The starting design is a 112-residue nanobody (VHH) directed at a nucleotidyltransferase domain-containing protein from Fusobacteriaceae. It sits against a helical face of the target and the neighbouring loops, using its framework as well as its CDRs. The structures and binding effects described here may be plausible, but all are computed and none is measured.

Target sequence, possibly one domain of the protein: MFGLEKRSEEELRAILILHGVEKAVIFGSRGSKKYKKTSDIDIAVFGDFTSTEINLMRWDIEESRIIYFVDLVHFEKVTDEEFKKSILEGKEFKIY

Starting nanobody sequence: EVQLVESGGGLVQAGGSLRLSCVASGITISNDPMAWYRQPPGNERDWVATIYLGLTGYADSVKGRFTVSRDNAKNTLYLQMNSLEPEDTATYYCWDNAYRIWGQGTLVTVSS

Computed backbone of the complex, before any changes:
Amino acid sequence: MFGLEKRSEEELRAILILHGVEKAVIFGSRGSKKYKKTSDIDIAVFGDFTSTEINLMRWDIEESRIIYFVDLVHFEKVTDEEFKKSILEGKEFKIY
Amino acid sequence: EVQLVESGGGLVQAGGSLRLSCVASGITISNDPMAWYRQPPGNERDWVATIYLGLTGYADSVKGRFTVSRDNAKNTLYLQMNSLEPEDTATYYCWDNAYRIWGQGTLVTVSS
């Protein structure tokens, strides 16, 4: 199954809405050898967030019942152009 | 003392409607990210609905049937539940994400 386990997907969606995220993308960690073994979900969030706000999202995900390891990326802080491209080729995570 | 108090639960026939309220005291909820969760008997707490700013979101199982809303003048969060099904039987909890607090819960029982 390419889909996420339903409870975990809904819990991730709930957390992102609680933090004001309007747009997110799931992208493949297989595009970077450095990250191949670190996470089950790579997700980028888009928007004007402080580092504190991003870290609160991460903390809530860590404390949740999401069964996957989640690597959350703030797109606006990404500087590597190939990494940006891989995120933009990802799949929209439907929040609404 | 800071509290969230849910009310409006009860016994209802399948197909019926209920409106839950979550009244906040000791805090102002007007711009807080808030959510409804539910815990079915013998199960873990599941997400139901969230409201923050102009955004709302719903679990797939309740989308189209449940509506979350807020009345800032009454410092109250609402959950309008329509077309209730026996699977909606649960204790419903209010969550304020800014203050990181839960309410005590209100029981909803939907009979067939």

Residues are numbered sequentially along each chain, not by an antibody scheme. The binder's framework Trp47 lies across target Glu10, Arg13, Ala14 and Ile17, while its Pro33, Thr50 and Asn97 gather around target Leu18. From CDR2, Tyr52 and Leu55 reach the end of that helix and the loops beyond. Salt bridges surround this core: binder Glu44 and Asp46 pair with target Arg7 and Arg65, binder Asp60 with target Arg13, and binder Arg100 with the target's own Asp60. Each mutant is made from, and compared with, the best design so far, called the reference.

The first mutation, P33I, replaces the CDR1 proline that packs on target Leu18. Predicted affinity decreases sharply, and the mutant cannot be placed on the target with confidence. A branched isoleucine may crowd the site, or the loop may need the backbone restraint of proline.

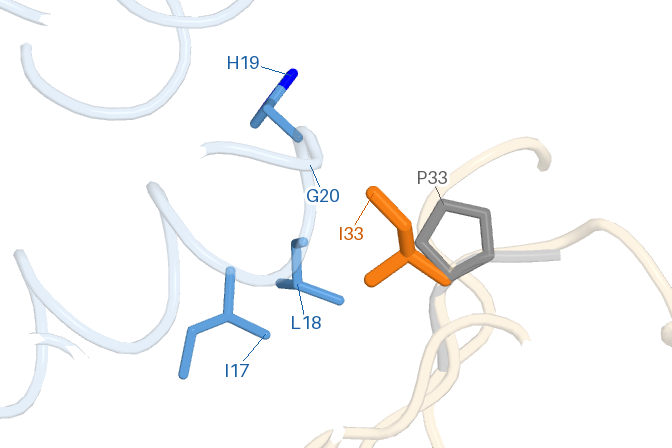
P33I laid onto the reference pose, with the old side chain in gray, the new one in orange and target Ile17, Leu18, His19 and Gly20 in blue. Here and below, any dashes link polar atoms that lie close in one sampled model; the text follows the consensus of the predictions, so the two can differ.

T56I alters a CDR2 threonine that only grazes target Tyr96. The mutant is superior by the score and becomes the reference. Ile56 is just as marginal a contact, although binder Trp95 now packs on target Leu18. The benefit may be indirect, since the contacts at position 56 do not explain it.

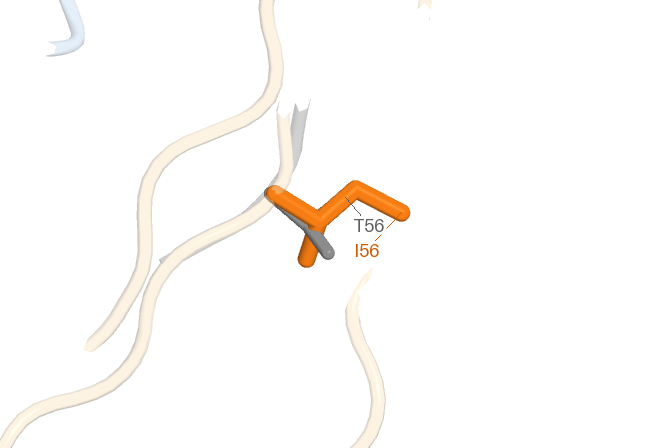
T56I in close-up, with no target residue near enough to be drawn.

Next door, G57N adds a side chain to a glycine that brushes target Ile17. The mutation is predicted to be strongly deleterious, and no reliable pose emerges. There may be little room here, or CDR2 may rely on a backbone shape that suits glycine.

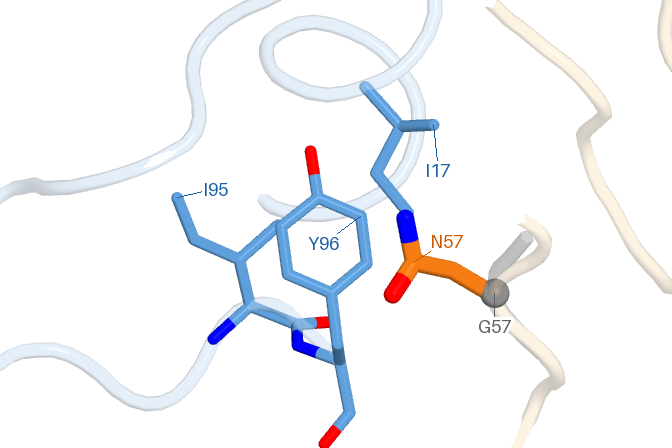
G57N laid onto the reference pose, near target Ile17, Ile95 and Tyr96.

T50S removes a methyl group from the CDR2 threonine resting on target Ile17 and Leu18. This is predicted to diminish binding greatly. Serine touches the same pair, but the binder loses the Glu44 salt bridge to target Arg7 and the bonds from its Tyr58 and Asp60 to target Arg13. The methyl probably helps seat the core so that these outlying polar groups line up.

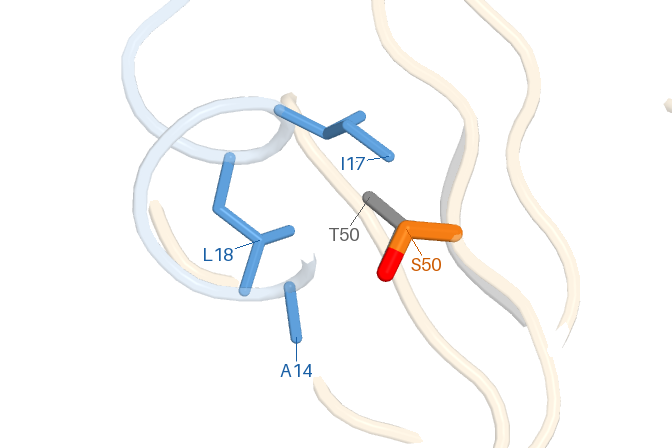
T50S beside target Ala14, Ile17 and Leu18.

A59Y puts an aromatic ring in place of a CDR2 alanine in faint contact with target Glu10. By the score, the mutant is far inferior. Its placement is uncertain, so no new contacts can be assigned, but the ring may be too large to fit beside the helix.

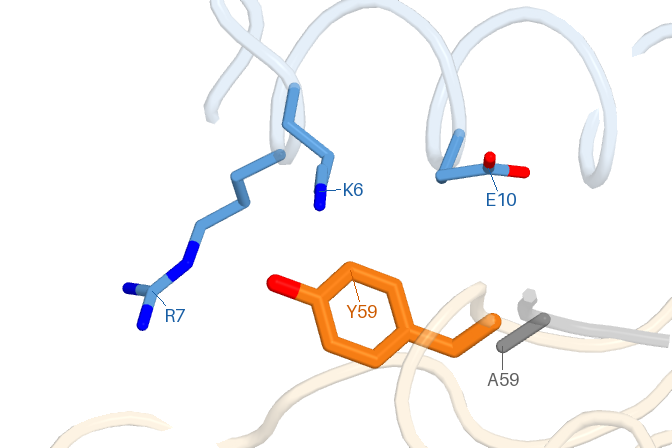
A59Y with target Lys6, Arg7 and Glu10.

P33A returns to the proline on target Leu18, this time with a small side chain. Predicted affinity decreases steeply, again without a dependable pose. Since alanine fares poorly as isoleucine does, crowding alone is an unlikely explanation. The proline ring itself seems to matter, perhaps by holding CDR1 in shape.

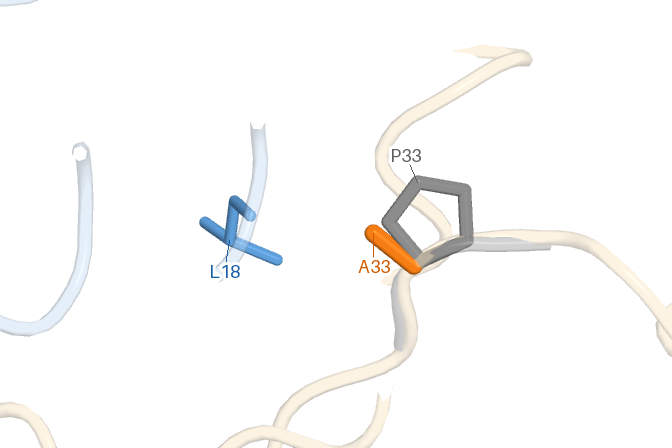
P33A laid onto the reference pose, next to target Leu18.

With A35T, a CDR1 alanine that scarcely reaches target Leu18 gains a methyl and a hydroxyl. The change is predicted to be highly deleterious and leaves the binding mode unresolved. A branched, polar group may be hard to accommodate so close to the hydrophobic core.

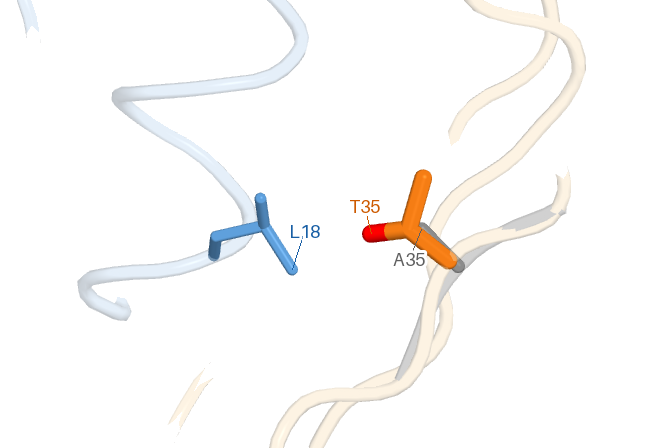
A35T laid onto the reference pose, with target Leu18.

In CDR3, N97H exchanges an asparagine that also packs on target Leu18. The mutation is predicted to boost binding and is carried forward with T56I. His97 keeps that packing and adds a hydrogen bond to target Asp60, while binder Tyr52 also comes to rest on Leu18. The imidazole plausibly suits this spot by offering a flat face to the leucine and a donor to the carboxylate. The gain comes despite lost framework contacts, from binder Glu44 and Asp46 to target Arg65 and from binder Asp60 to target Lys6.

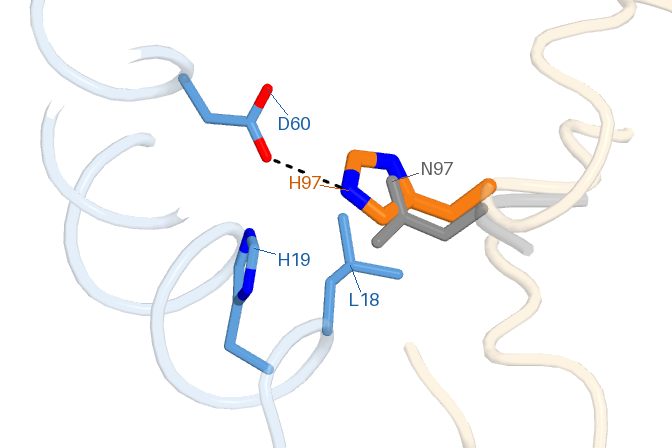
N97H among target Leu18, His19 and Asp60.

Y52N shortens the CDR2 tyrosine that now covers target Leu18, His19 and Gly20. Predicted affinity decreases markedly, and the model settles on no convincing complex. In this reference, CDR2 may depend on the ring's broad contact to stay docked.

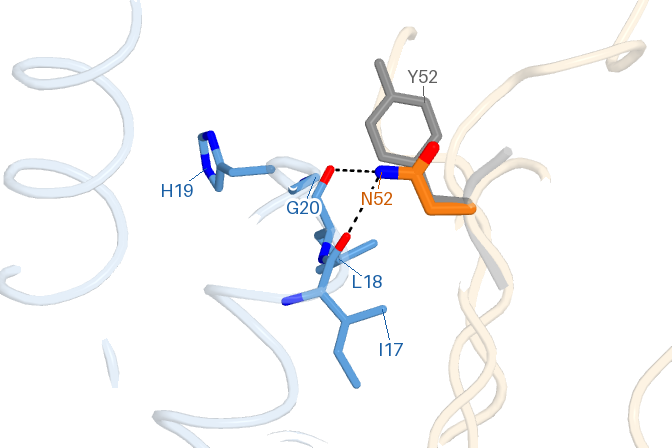
Y52N with target Ile17, Leu18, His19 and Gly20.

L55F enlarges the CDR2 leucine that lies against target Gly20, Glu22 and Tyr96. The mutant is much inferior by the score. Phenylalanine touches the same residues, so the contacts offer no clear explanation. A rigid ring may fit these loops less well, and it gives the Glu22 carboxylate no charged partner.

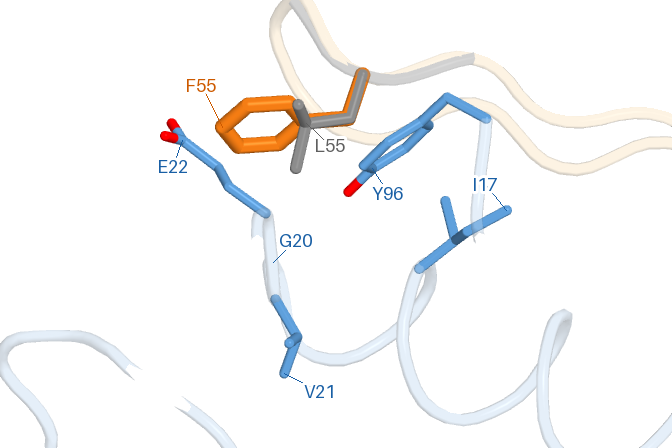
L55F near target Ile17, Gly20, Val21, Glu22 and Tyr96.

G57N is now tried in the reference carrying Ile56 and His97, where the glycine lightly touches target Ile17 and Tyr96. Once more it is predicted to diminish binding severely, with no trustworthy pose. The intervening change in CDR3 apparently does nothing to relieve the constraint on this position.

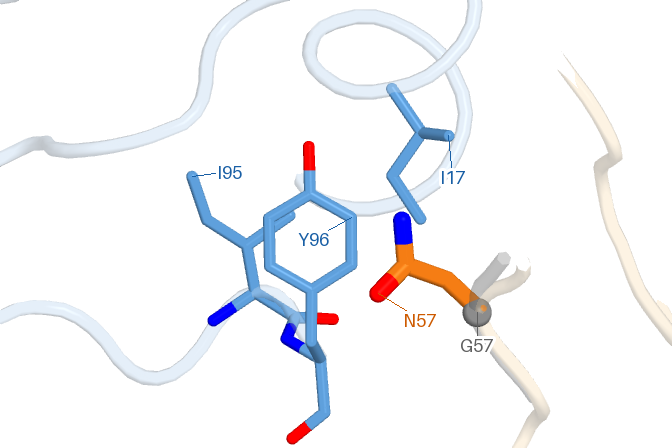
G57N laid onto the reference pose, beside target Ile17, Ile95 and Tyr96.

L55R brings a long, basic side chain to the leucine position facing target Gly20, Glu22 and Tyr96. Predicted affinity increases, and the mutant takes over as the reference. Arg55 gives up Gly20, but packs on Glu22 and Tyr96 and forms a salt bridge with Glu22. Its flexible stem probably preserves much of the leucine's packing while its tip supplies the complementary charge that leucine and phenylalanine lack.

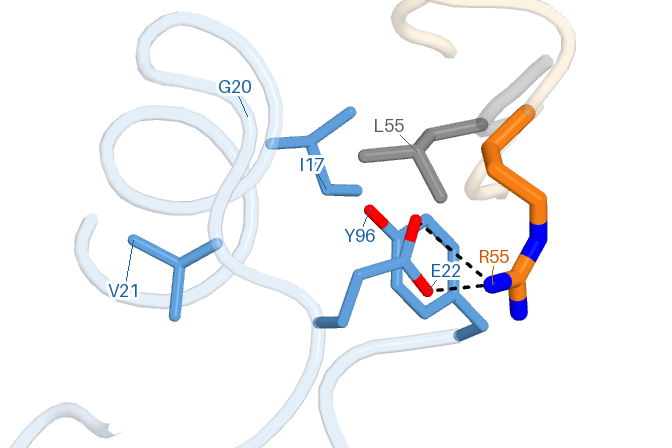
L55R with target Ile17, Gly20, Val21, Glu22 and Tyr96.

Y52N is then repeated with Arg55 in place, again removing the ring from target Leu18, His19 and Gly20. Here it is predicted to be beneficial, and it is retained. Asn52 packs on target Ile17 and hydrogen-bonds to the backbone of Ile17 and Leu18, where the end of the helix is likely to expose free carbonyls. Binder Arg55 trades packing on target Glu22 for packing on Gly20 while keeping its salt bridge, and binder Lys63 is no longer near the like charge of target Arg13.

The two Y52N mutants differ only at position 55, so the reversal depends on L55R. One reading is that the salt bridge anchors CDR2 well enough for precise hydrogen bonds to replace aromatic packing.

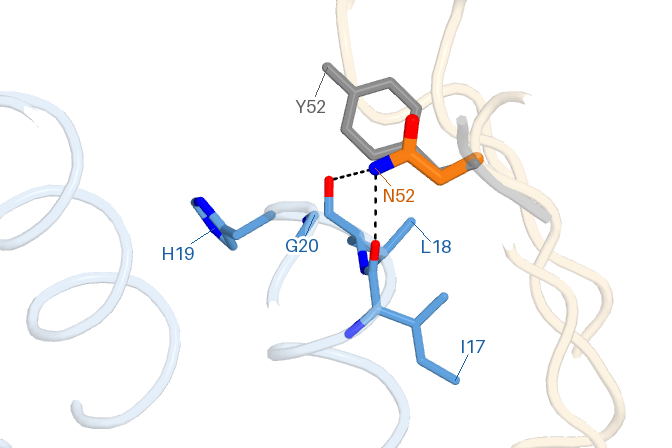
Y52N beside target Ile17, Leu18, His19 and Gly20.

R100Y replaces the CDR3 arginine that forms a salt bridge with target Asp60. Predicted affinity decreases. Tyr100 hydrogen-bonds to the same aspartate, but a neutral hydroxyl is probably a weaker partner than a guanidinium. Elsewhere, binder Arg55 packs on target Glu22 again, and binder Lys63 returns to the vicinity of target Arg13.

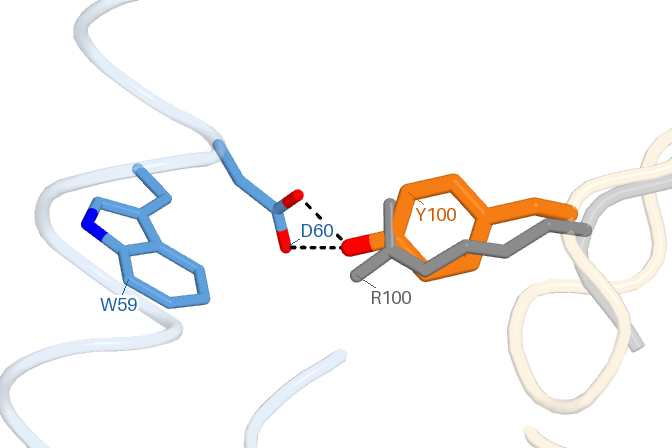
R100Y facing target Trp59 and Asp60.

R100H tests a shorter side chain in place of that same bridge to target Asp60. The mutant is inferior by the score. His100 makes no lasting contact with the target, and renewed packing of binder Arg55 on target Glu22 does not compensate. Together with the tyrosine result, this suggests that the position benefits from both reach and positive charge.

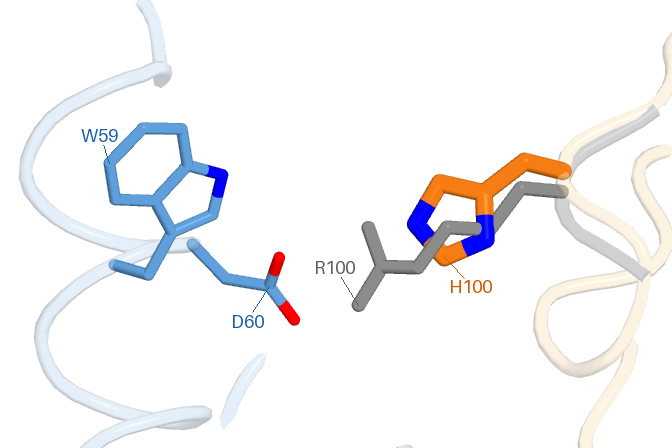
R100H with target Trp59 and Asp60.

A59Y is revisited in the current reference, whose alanine just skims target Glu10 and Arg13. It is predicted to diminish binding substantially. This time a pose is available: Tyr59 packs on target Lys6 and Glu10, and binder Arg55 on target Glu22. However, the flanking binder residues Tyr58 and Asp60 lose their backbone hydrogen bonds to target Arg13 and Glu10, respectively. The ring appears to wedge this segment off the helix, at a cost that outweighs the new packing and the separation of binder Asp60 from the like-charged Glu10.

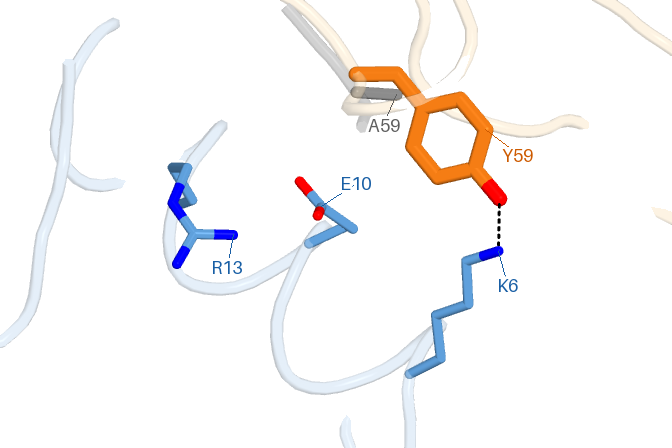
A59Y against target Lys6, Glu10 and Arg13.

G57Y introduces a large side chain at the glycine that sits lightly against target Ile17 and Tyr96. The mutant ranks far below the reference by the score. Tyr57 packs on both residues, binder Asp46 regains its bridge to target Arg65, and binder His97 packs on target His19. Against this, binder Glu44, Trp47 and Arg55 lose contacts with target Arg7, Arg13 and Gly20, respectively. As with asparagine, an added side chain seems to disturb how the whole nanobody sits.

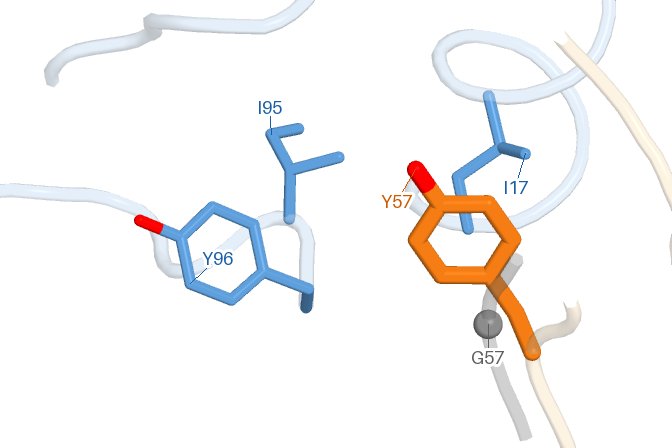
G57Y near target Ile17, Ile95 and Tyr96.

R55T shortens the arginine that packs on target Gly20 and Tyr96 and pairs with Glu22. A large decrease in predicted affinity follows. Thr55 packs on target Ile17 and Tyr96 but forms no salt bridge. Binder Tyr58 and Asp60 also lose their bonds to target Arg13, although binder Lys63 escapes the like charge of target Lys94. The spread of these losses supports the idea that Arg55 anchors CDR2.

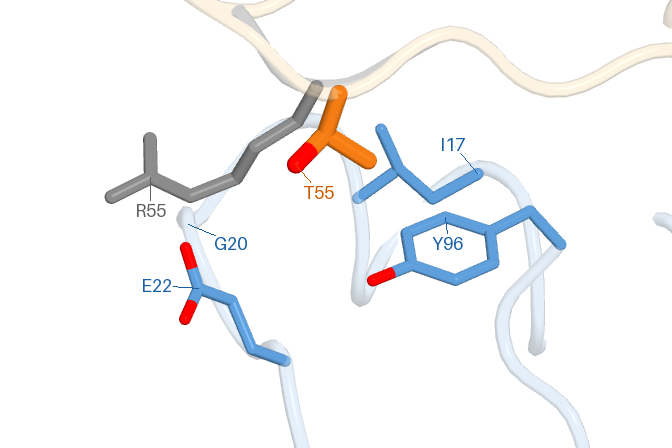
R55T with target Ile17, Gly20, Glu22 and Tyr96.

H97G strips away the histidine side chain, which in this reference packs on target Leu18 and hydrogen-bonds to target His19 and Asp60. The mutation is predicted to be severely deleterious. Glycine hardly meets Leu18 and makes neither bond, and the contacts of binder Arg55 with target Gly20 and binder Tyr58 with target Arg13 disappear too. The ranking of histidine over both asparagine and glycine suggests that the site rewards packing combined with hydrogen bonding.

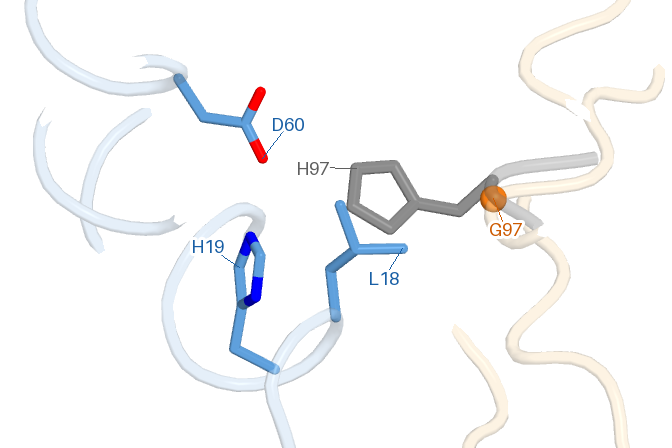
H97G beside target Leu18, His19 and Asp60.

The best design overall carries Y52N, L55R, T56I and N97H. It is far superior to the starting design by the score, and its interface is predicted with confidence.

Final nanobody sequence: EVQLVESGGGLVQAGGSLRLSCVASGITISNDPMAWYRQPPGNERDWVATINLGRIGYADSVKGRFTVSRDNAKNTLYLQMNSLEPEDTATYYCWDHAYRIWGQGTLVTVSS

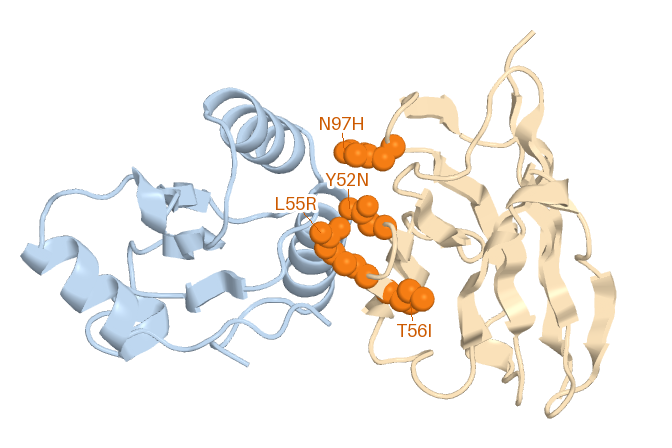
The whole final complex, with the target in pale blue, the binder in pale orange and the side chains that differ from the start as orange spheres.

The predictions favor a binder that fits closely around target Ile17 and Leu18 and meets the surrounding charges with opposite ones. The binder's core consists of Pro33, Thr50, His97 and Trp47, the last of which is never mutated here. Position 97 does best with a ring that both packs and hydrogen-bonds. Long, basic side chains are preferred at binder positions 55 and 100, opposite target Glu22 and Asp60. With Arg55 present, position 52 favors a small amide that can bond to the backbone at the end of the target helix. Isoleucine is preferred to threonine at 56, for reasons that remain unclear. The acidic framework residues Glu44, Asp46 and Asp60 complete the modelled interface by pairing with target Arg7, Arg65 and Arg13.

The predictions disfavor enlarging the binder's Ala35, Gly57 or Ala59, replacing Pro33, trimming Thr50 or His97, and removing the charge at 55 or 100. They also disfavor Asn52 while position 55 is leucine. Small residues that hardly touch this target do not necessarily mark free space, and new packing is a poor trade when it displaces the binder's hydrogen bonds and salt bridges along the helix.